The target was a DUF2470 domain-containing protein from Bacteroidota.

Target sequence: MEESKVISGSTEQEIWSQLQADLFTDILNYNAVLKLNGKEVSFYMDIDLGGGFEGGSEFMQFKAPIHKSSPFRFAIHDKNFVDVIGKFFGMMDVEVGYEDLDKHLIIKTNEEQKVRALFADQGIREAFTLLTSFDCGIHMHHSNGTPTKQAFLELHSNQVLKEPAEFRKIFDAFYALLSELENA

Starting minibinder: MDLGNMTYDRLKRLALKAKRKIKGNPEARKALVDFAKVMYQALREEQGDDEDDDEEFERLIKRLR

Here is the predicted structure of the unmutated complex.
């Protein structure tokens, strides 16, 4: 069945509790829309265990529309994530002042101070230290029937964190990022 | 085919699901990759350029192989 599960709640904890109940089992693929106070976050996970001499692979992603209009753009990926991001011409490379992050991340943005402000949040910094093959940033996609693109906050990871406490940190960080983008 | 309701995310989910069903079949895997390329090209022709999805599609192709 290709249908997305819909998870609704009035707090992040209510969303997390339902998500946690579905995950951290033997489930290998999962597709849900998380609805919280006007925010819609799509979560998708795929785990391929492989077989024989074929290696396994895994993937997860969080995506959410950003409703506040802003020219602010950023892209973050770890240095192990294959860099195909030539689309960021005109954006500057940024170091955020945390050595453990600056050694492993490539960060591009058109508003340096706003990205540095995002990294002031310790939870966001911790989330980015847990992932070793990922990207996170603002993506622009066409809306049906309009000449303009819609902005989305997206996080893509080549790893699926198996410990609920670690996964929770990614979940929390995604909402923190989205909240900052909608309020800034 | 009505591509107006197709998104890259739907294409990605369908392709990964198909990959799981043809595990251990290299010829079918190659055919899946070729079909995904055709579908993605059609998606871009209908909806316009999307550099962010282009990057993700390159990664998807690697995952399908």
């Amino acid at each position: 069945m290709e249908e997305s599960k819909v998870i609704s709640g009035s707090t992040e904890q209510e969303i997390w509790s339902q998500l946690q109940a579905d995950l951290f089992t033997d489930i290998l693929n999962y597709n849900a829309v998380l609805k919280l106070n006007g925010k819609e976050v799509s979560f998708y996970m795929d785990i391929d265990l492989g077989g024989g001499f074929e290696g396994g692979s895994e993937f997860m992603q969080f995506k959410a529309p950003i409703h506040k209009s802003s020219p602010f753009r950023f892209a973050i990926h770890d240095k192990n994530f294959v860099d195909v991001i030539g689309k960021f011409f005109g954006m500057m490379d940024v170091e955020v002042g945390y050595e453990d992050l600056d050694k492993h991340l490539i960060i591009k943005t058109n508003e340096e101070q706003k990205v540095r402000a995002l990294f002031a949040d310790q939870g966001i910094r911790e989330a980015f230290t847990l992932l070793t093959s990922f990207d996170c940033g603002i993506h622009m996609h066409h809306s049906n029937g309009t000449p303009t693109k819609q902005a989305f906050l997206e996080l893509h990871s080549n790893q699926v964190l198996k410990e609920p406490a670690e996964f929770r940190k990614i979940f929390d960080a995604f909402y923190a990022l989205l909240s900052e983008l909608e309020n800034a | 085919m009505d591509l107006g309701n197709m998104t890259y995310d739907r294409l990605k989910r369908l392709a990964l699901k198909a990959k799981r069903k043809i595990k251990g079949n290299p010829e079918a895997r190659k055919a899946l990759v070729d079909f995904a390329k055709v579908m993605y090209q059609a998606l871009r022709e209908e909806q316009g350029d999307d550099e962010d999805d282009d990057e993700e599609f390159e990664r998807l192709i690697k995952r399908l192989r």

All structures and effects on binding below were computed, and none was tested by experiment.

The first variant changed the binder's third helix, D to Q at position 52 and E to Q at position 56. D52 had formed a salt bridge with target K87 and touched H139 and M140, while E56 lay against target H156, near the like-charged D135. Predicted affinity fell. The model could not place the variant reliably, and losing the salt bridge may have contributed.

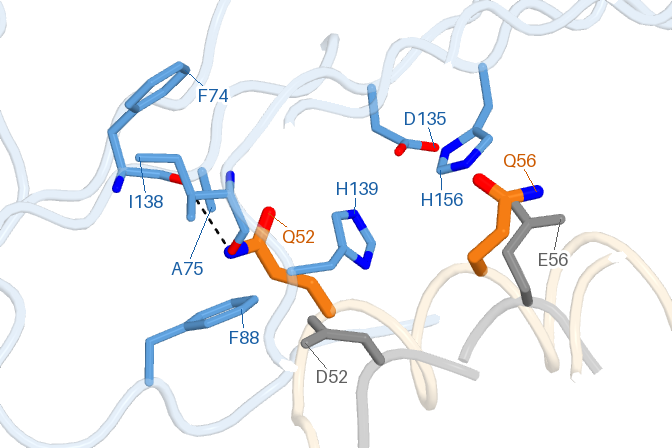
D to Q at 52 and E to Q at 56 near target D135, H139 and H156, with old side chains gray, new ones orange and target residues blue. Throughout, dashed lines are the polar contacts of just the one model drawn; the text goes by what most predictions agree on, which may be fewer bonds.

E to Q at position 56 was next combined with Q to Y at position 47 and D to P at position 49. Binder Q47 had grazed target H142, to which the D49 backbone was hydrogen-bonded. This variant came out behind in the prediction. Its placement was uncertain, leaving no contacts to explain why.

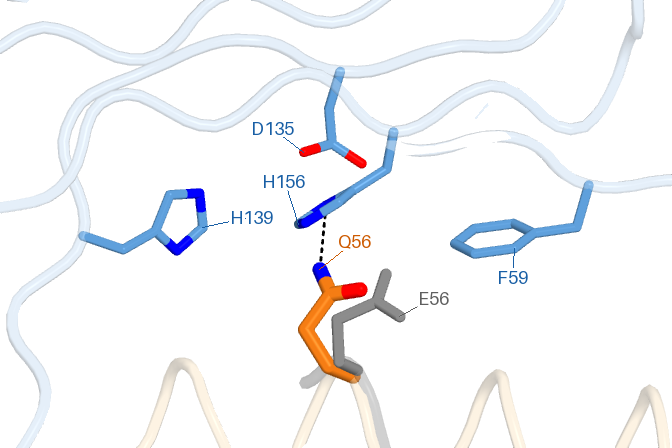
E to Q at 56, with target D135, H139 and H156.

In the first helix, the replacements were K to R at position 12 and R to K at position 13. K12 had rested on target F59 and hydrogen-bonded to Q61, and R13 had lain across target N31 and Y44. The pair was predicted to be damaging. Both new residues kept those contacts and K13 added a hydrogen bond to N31, but binder D9 packed less against target K63. Preserving charge was apparently not enough.

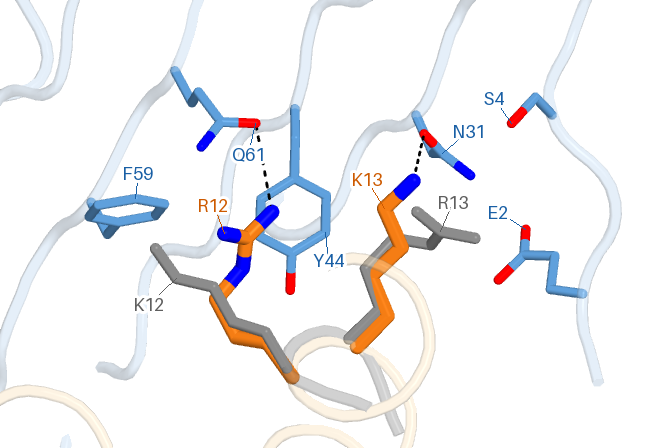
K to R at 12 and R to K at 13, with target N31, Y44, F59 and Q61.

Another variant had R to H at position 13, L to E at position 16 and Q to Y at position 47. R13 and L16 had both leaned on target Y44, with L16 also touching D46. The binder was much less likely to bind, by the model, and had no dependable position. Glutamate beside the acidic D46 was one plausible cause.

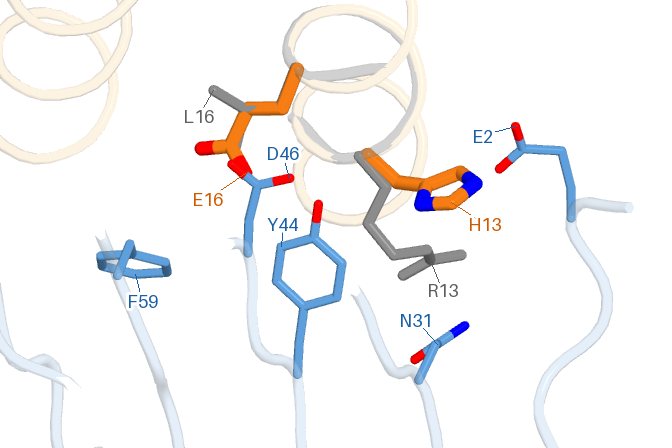
R to H at 13 and L to E at 16, overlaid on the parent's pose near target Y44 and D46.

D to P at position 49 and E to Q at position 56 were then joined by D to Y at position 53, where aspartate had only brushed target H141. Predicted affinity rose, and this became the parent sequence. Y53 lay against H141 and hydrogen-bonded to target K63, Q56 hydrogen-bonded to target E154, and P49 stayed lightly on H142. The added ring and reduced charge repulsion probably helped, although the other two replacements had been in a losing variant without Y53.

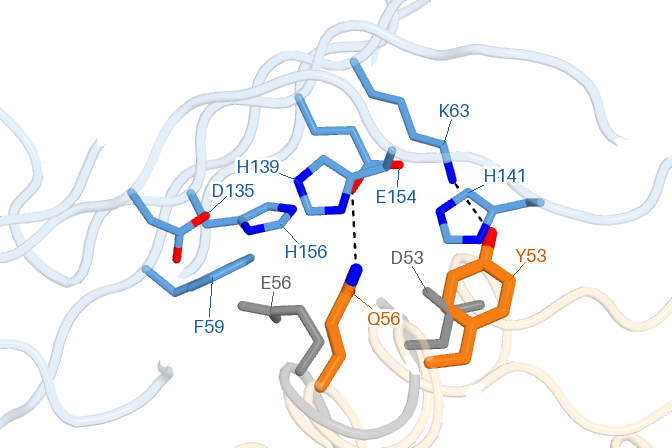
D to Y at 53 and E to Q at 56, with target K63, D135, H141 and E154.

The next replacements were K to E at position 23 and E to T at position 55. K23 had made a salt bridge with target D48 and touched G50, and E55 had hydrogen-bonded to the target's G86 backbone. The binder became less likely to bind, by the model. E23 faced the target's acidic D48 and E54, suggesting repulsion, while T55 hardly reached V84.

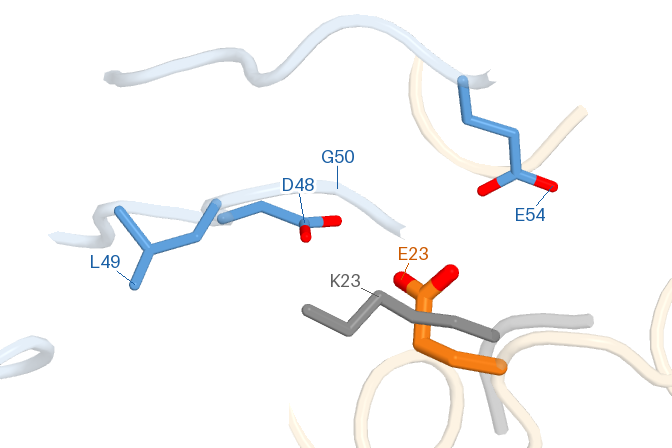
K to E at 23, with target D48, G50 and E54.

One variant combined L to Y at position 16, P to L at position 49 and R to W at position 63. L16 had touched target Y44, P49 had skimmed H142, and R63 had rested on F59 while hydrogen-bonding to N158 and the E58 backbone. It came out far behind in the prediction. No reliable arrangement emerged, though tryptophan seemed unlikely to reproduce arginine's hydrogen bonds.

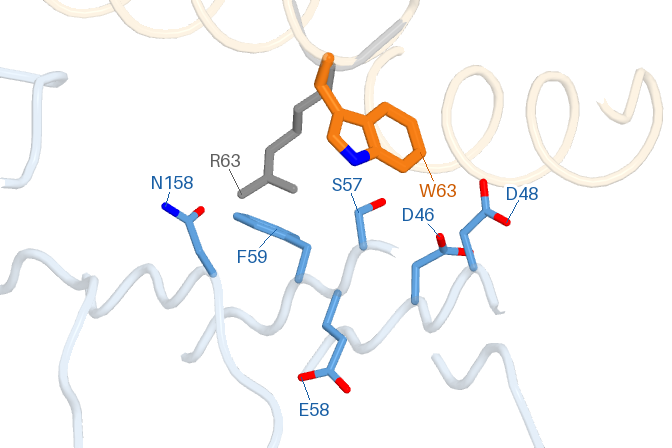
R to W at 63, overlaid on the parent's pose near target E58, F59 and N158.

D to E at position 9 came with D to I at position 52 and E to Q at position 55. D9 had bonded to target Q61 and K63, D52 had touched H139 and H141, and E55 had reached G86. Predicted affinity fell sharply. The binder sat differently, with I52 against target A75, I85, F88 and H139, Q55 bonded to the G86 and K87 backbone, and E9 near the like-charged E154. The new hydrophobic contacts apparently did not compensate for the original arrangement.

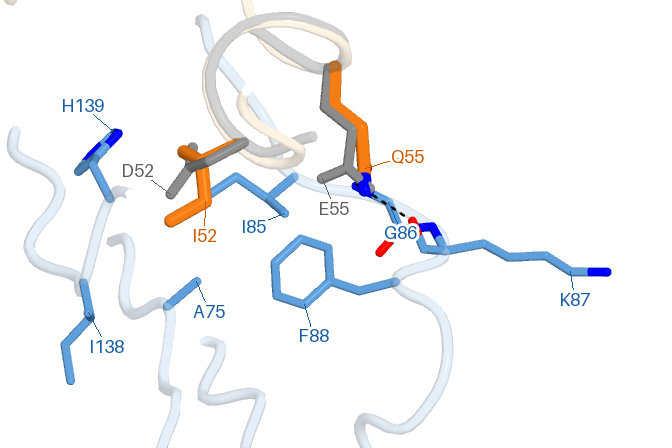
D to I at 52 and E to Q at 55 near target I85, G86 and F88, with the parent overlaid on the new pose.

The following variant carried K to F at position 12 and R to L at position 59. Binder K12 had contacted target F59 and Q61, and binder R59 had lain along target F81 and D83. These replacements were predicted to be severely damaging. The complex was poorly defined, perhaps because two positive charges were lost against an acidic surface.

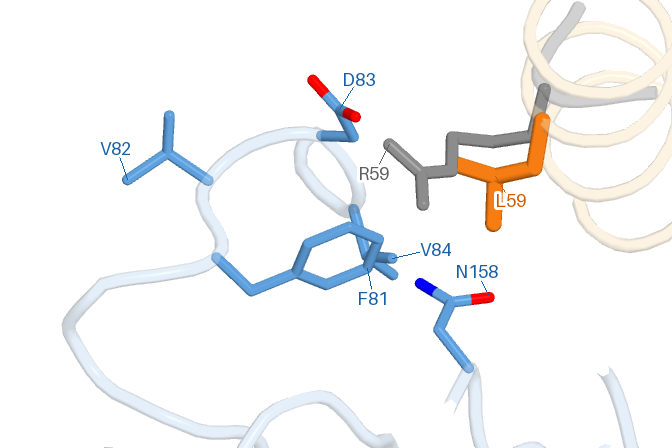
R to L at 59, with target F81, D83 and V84.

D to Q at position 50 was paired with E to D at position 55. The original residues had hydrogen-bonded to target H141 and G86, respectively. By the model, this variant was far less likely to bind. It found no convincing placement, and the altered side-chain lengths may have disrupted both bonds.

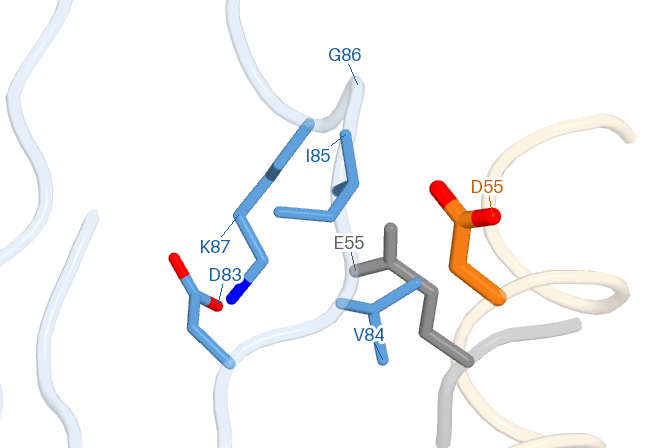
E to D at 55, with target I85, G86 and K87.

Next came E to D at position 51 and Q to R at position 56. E51 had scarcely met target G86, while Q56 had bonded to E154. Predicted affinity dropped. D51 made no lasting contact, but R56 formed a salt bridge with E154 and touched target H139 and H156. Binder D9 and K12 lost their hydrogen bonds to target Q61, possibly outweighing that gain.

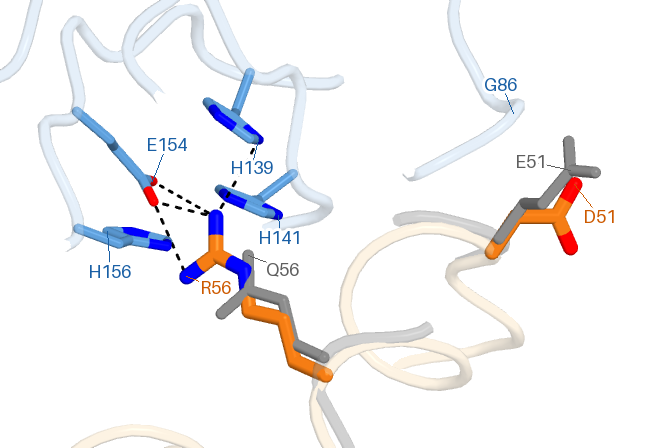
E to D at 51 and Q to R at 56, with target G86, H139, E154 and H156.

E to D at position 51 was also tried with Q to Y at position 47, where glutamine had hydrogen-bonded to target N144. The combination was predicted to be advantageous and became the parent sequence. Y47 nestled against target H142, G145, T146 and P147, and binder D50 moved its hydrogen bonding from H141 to H142. With D51 making no lasting contact, the ring's fit to this loop was the likelier explanation. Y47 had appeared in two losing variants, however, so any benefit seemed to depend on context.

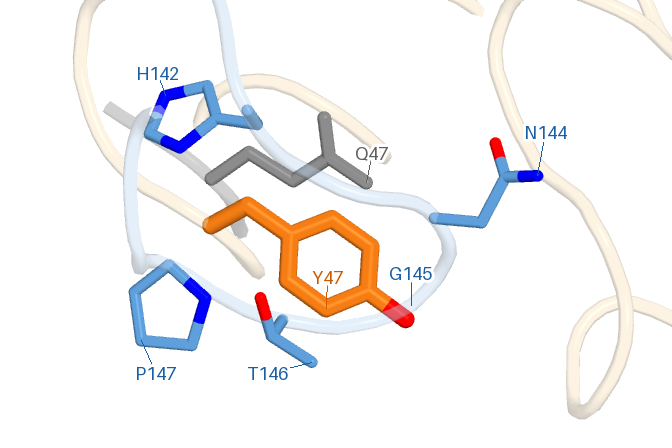
Q to Y at 47, with target H142, G145, T146 and P147.

A further variant had K to M at position 12, F to E at position 35 and R to Q at position 65. Only K12 had steadily touched the target, at F59 and Q61. The design fell far behind in the prediction, and its position was too uncertain to reveal a cause.

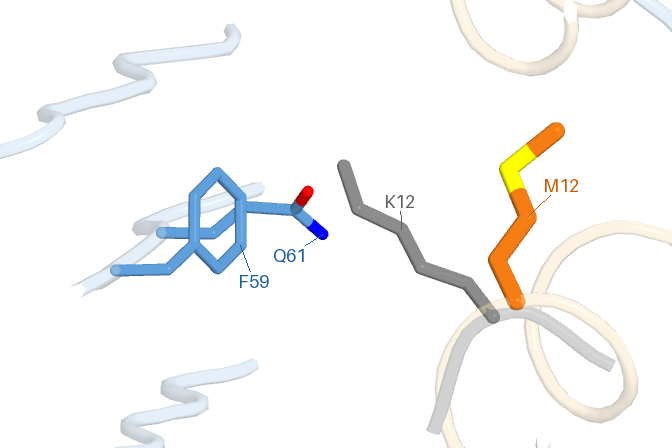
K to M at 12, overlaid on the parent's pose near target F59 and Q61.

K to M at position 12 and F to E at position 35 were then tested with R65 retained. Predicted affinity fell steeply, so the replacement at 65 was not needed for a large loss. M12 touched target Y44 and F59 but lacked the bond to Q61. E35 stayed clear of the target, though a charge replacing phenylalanine might have disturbed the binder's own fold.

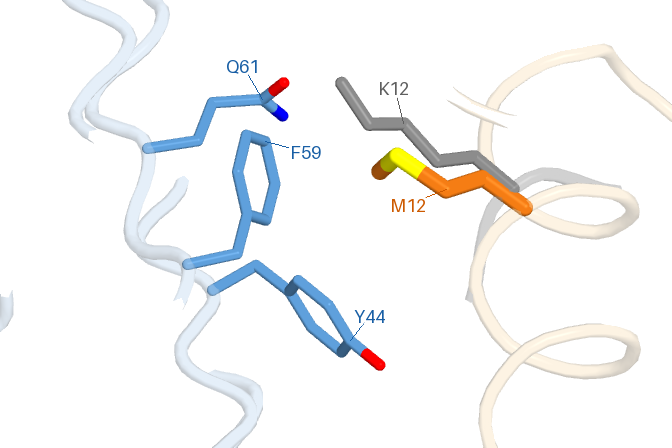
K to M at 12, with target Y44, F59 and Q61.

L to Q at position 14, K to E at position 17 and E to F at position 55 were made together. L14 had grazed target E2, K17 had grazed Y44 and D46, and E55 had rested on I85. The model judged the set highly damaging. Q14 lost contact, E17 brushed the acidic E2, and F55 moved to target V84. Binder Y47 and D50 each lost a hydrogen bond to H142, suggesting a looser grip on that loop.

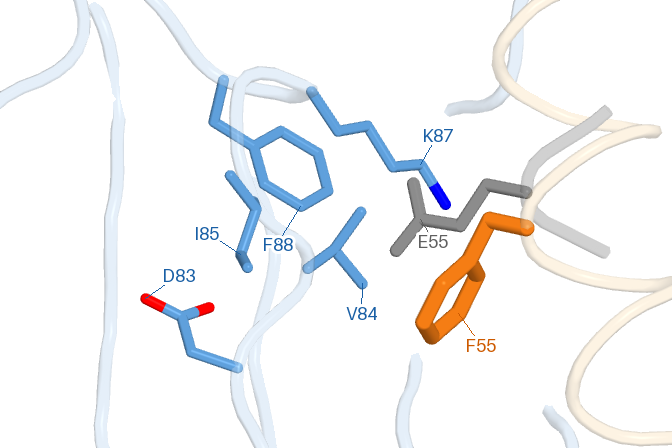
E to F at 55, with target V84, I85 and K87.

E to F at position 55 was also combined with D to Q at position 50. E55 had touched target I85, and D50 had sat against H141 and bonded to both backbone and side chain of H142. This variant was much less likely to bind, by the model. Its placement was unresolved, and glutamine may have been too long for those bonds.

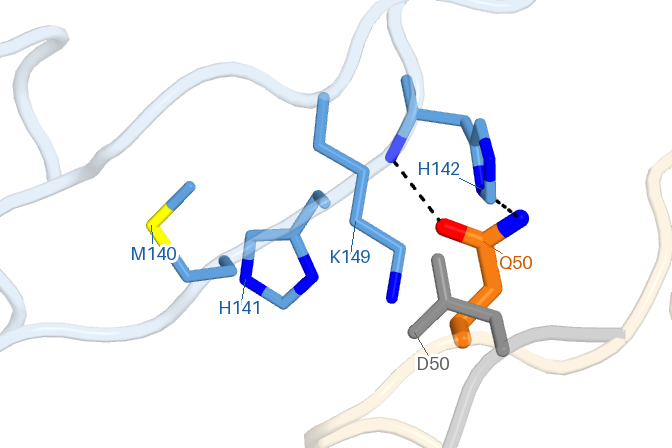
D to Q at 50, with target H141, H142 and K149.

D to Q at position 50 was then accompanied by R to Y at position 13 and R to S at position 20. R13 and R20 had formed salt bridges with target E2 and D46, respectively, and D50 had held H142. Predicted affinity fell greatly. No trustworthy complex resulted, plausibly because all three attachments were disturbed.

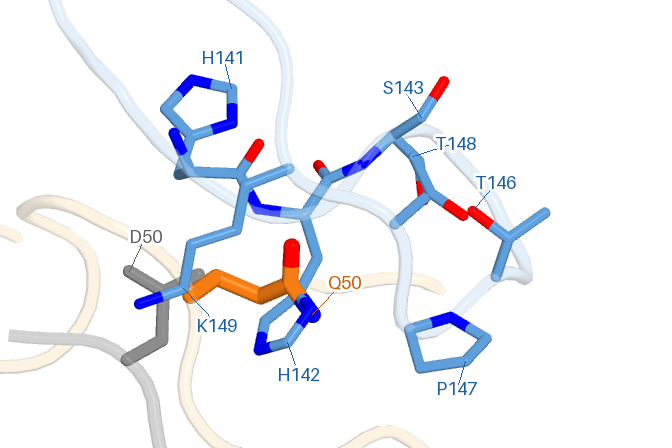
D to Q at 50, overlaid on the parent's pose near target H141 and H142.

The best design carried Y47, P49, D51, Y53 and Q56. It came out far ahead of the start in the prediction, with a confidently modeled interface.

Final sequence: MDLGNMTYDRLKRLALKAKRKIKGNPEARKALVDFAKVMYQALREEYGPDDDYDEQFERLIKRLR

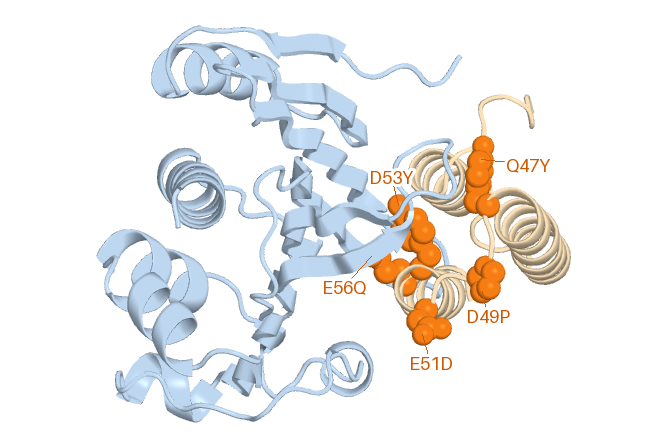
The final complex, with the target pale blue, the binder pale orange and side chains differing from the start as orange spheres.

The predictions favored positive binder side chains along the target's acidic surface: R13 at E2, K19, R20 and K23 at D46 and D48, R29 at E54, and R59 at D83 and D135. Binder K12 and R63 combined contact with target F59 and hydrogen bonds nearby, while L16 covered Y44 and D9 paired with K63. Around target H139 to P147, the favored residues were tyrosines at binder positions 47 and 53, short aspartates at 50 and 52, and a neutral glutamine at 56 facing E154.

The predictions argued against acids at binder positions 16, 17 and 23, hydrophobic replacements at 12, 59 and 63, and changes to F35, D50 or E55. Every variant altered several positions, so these preferences remained inferences from combinations.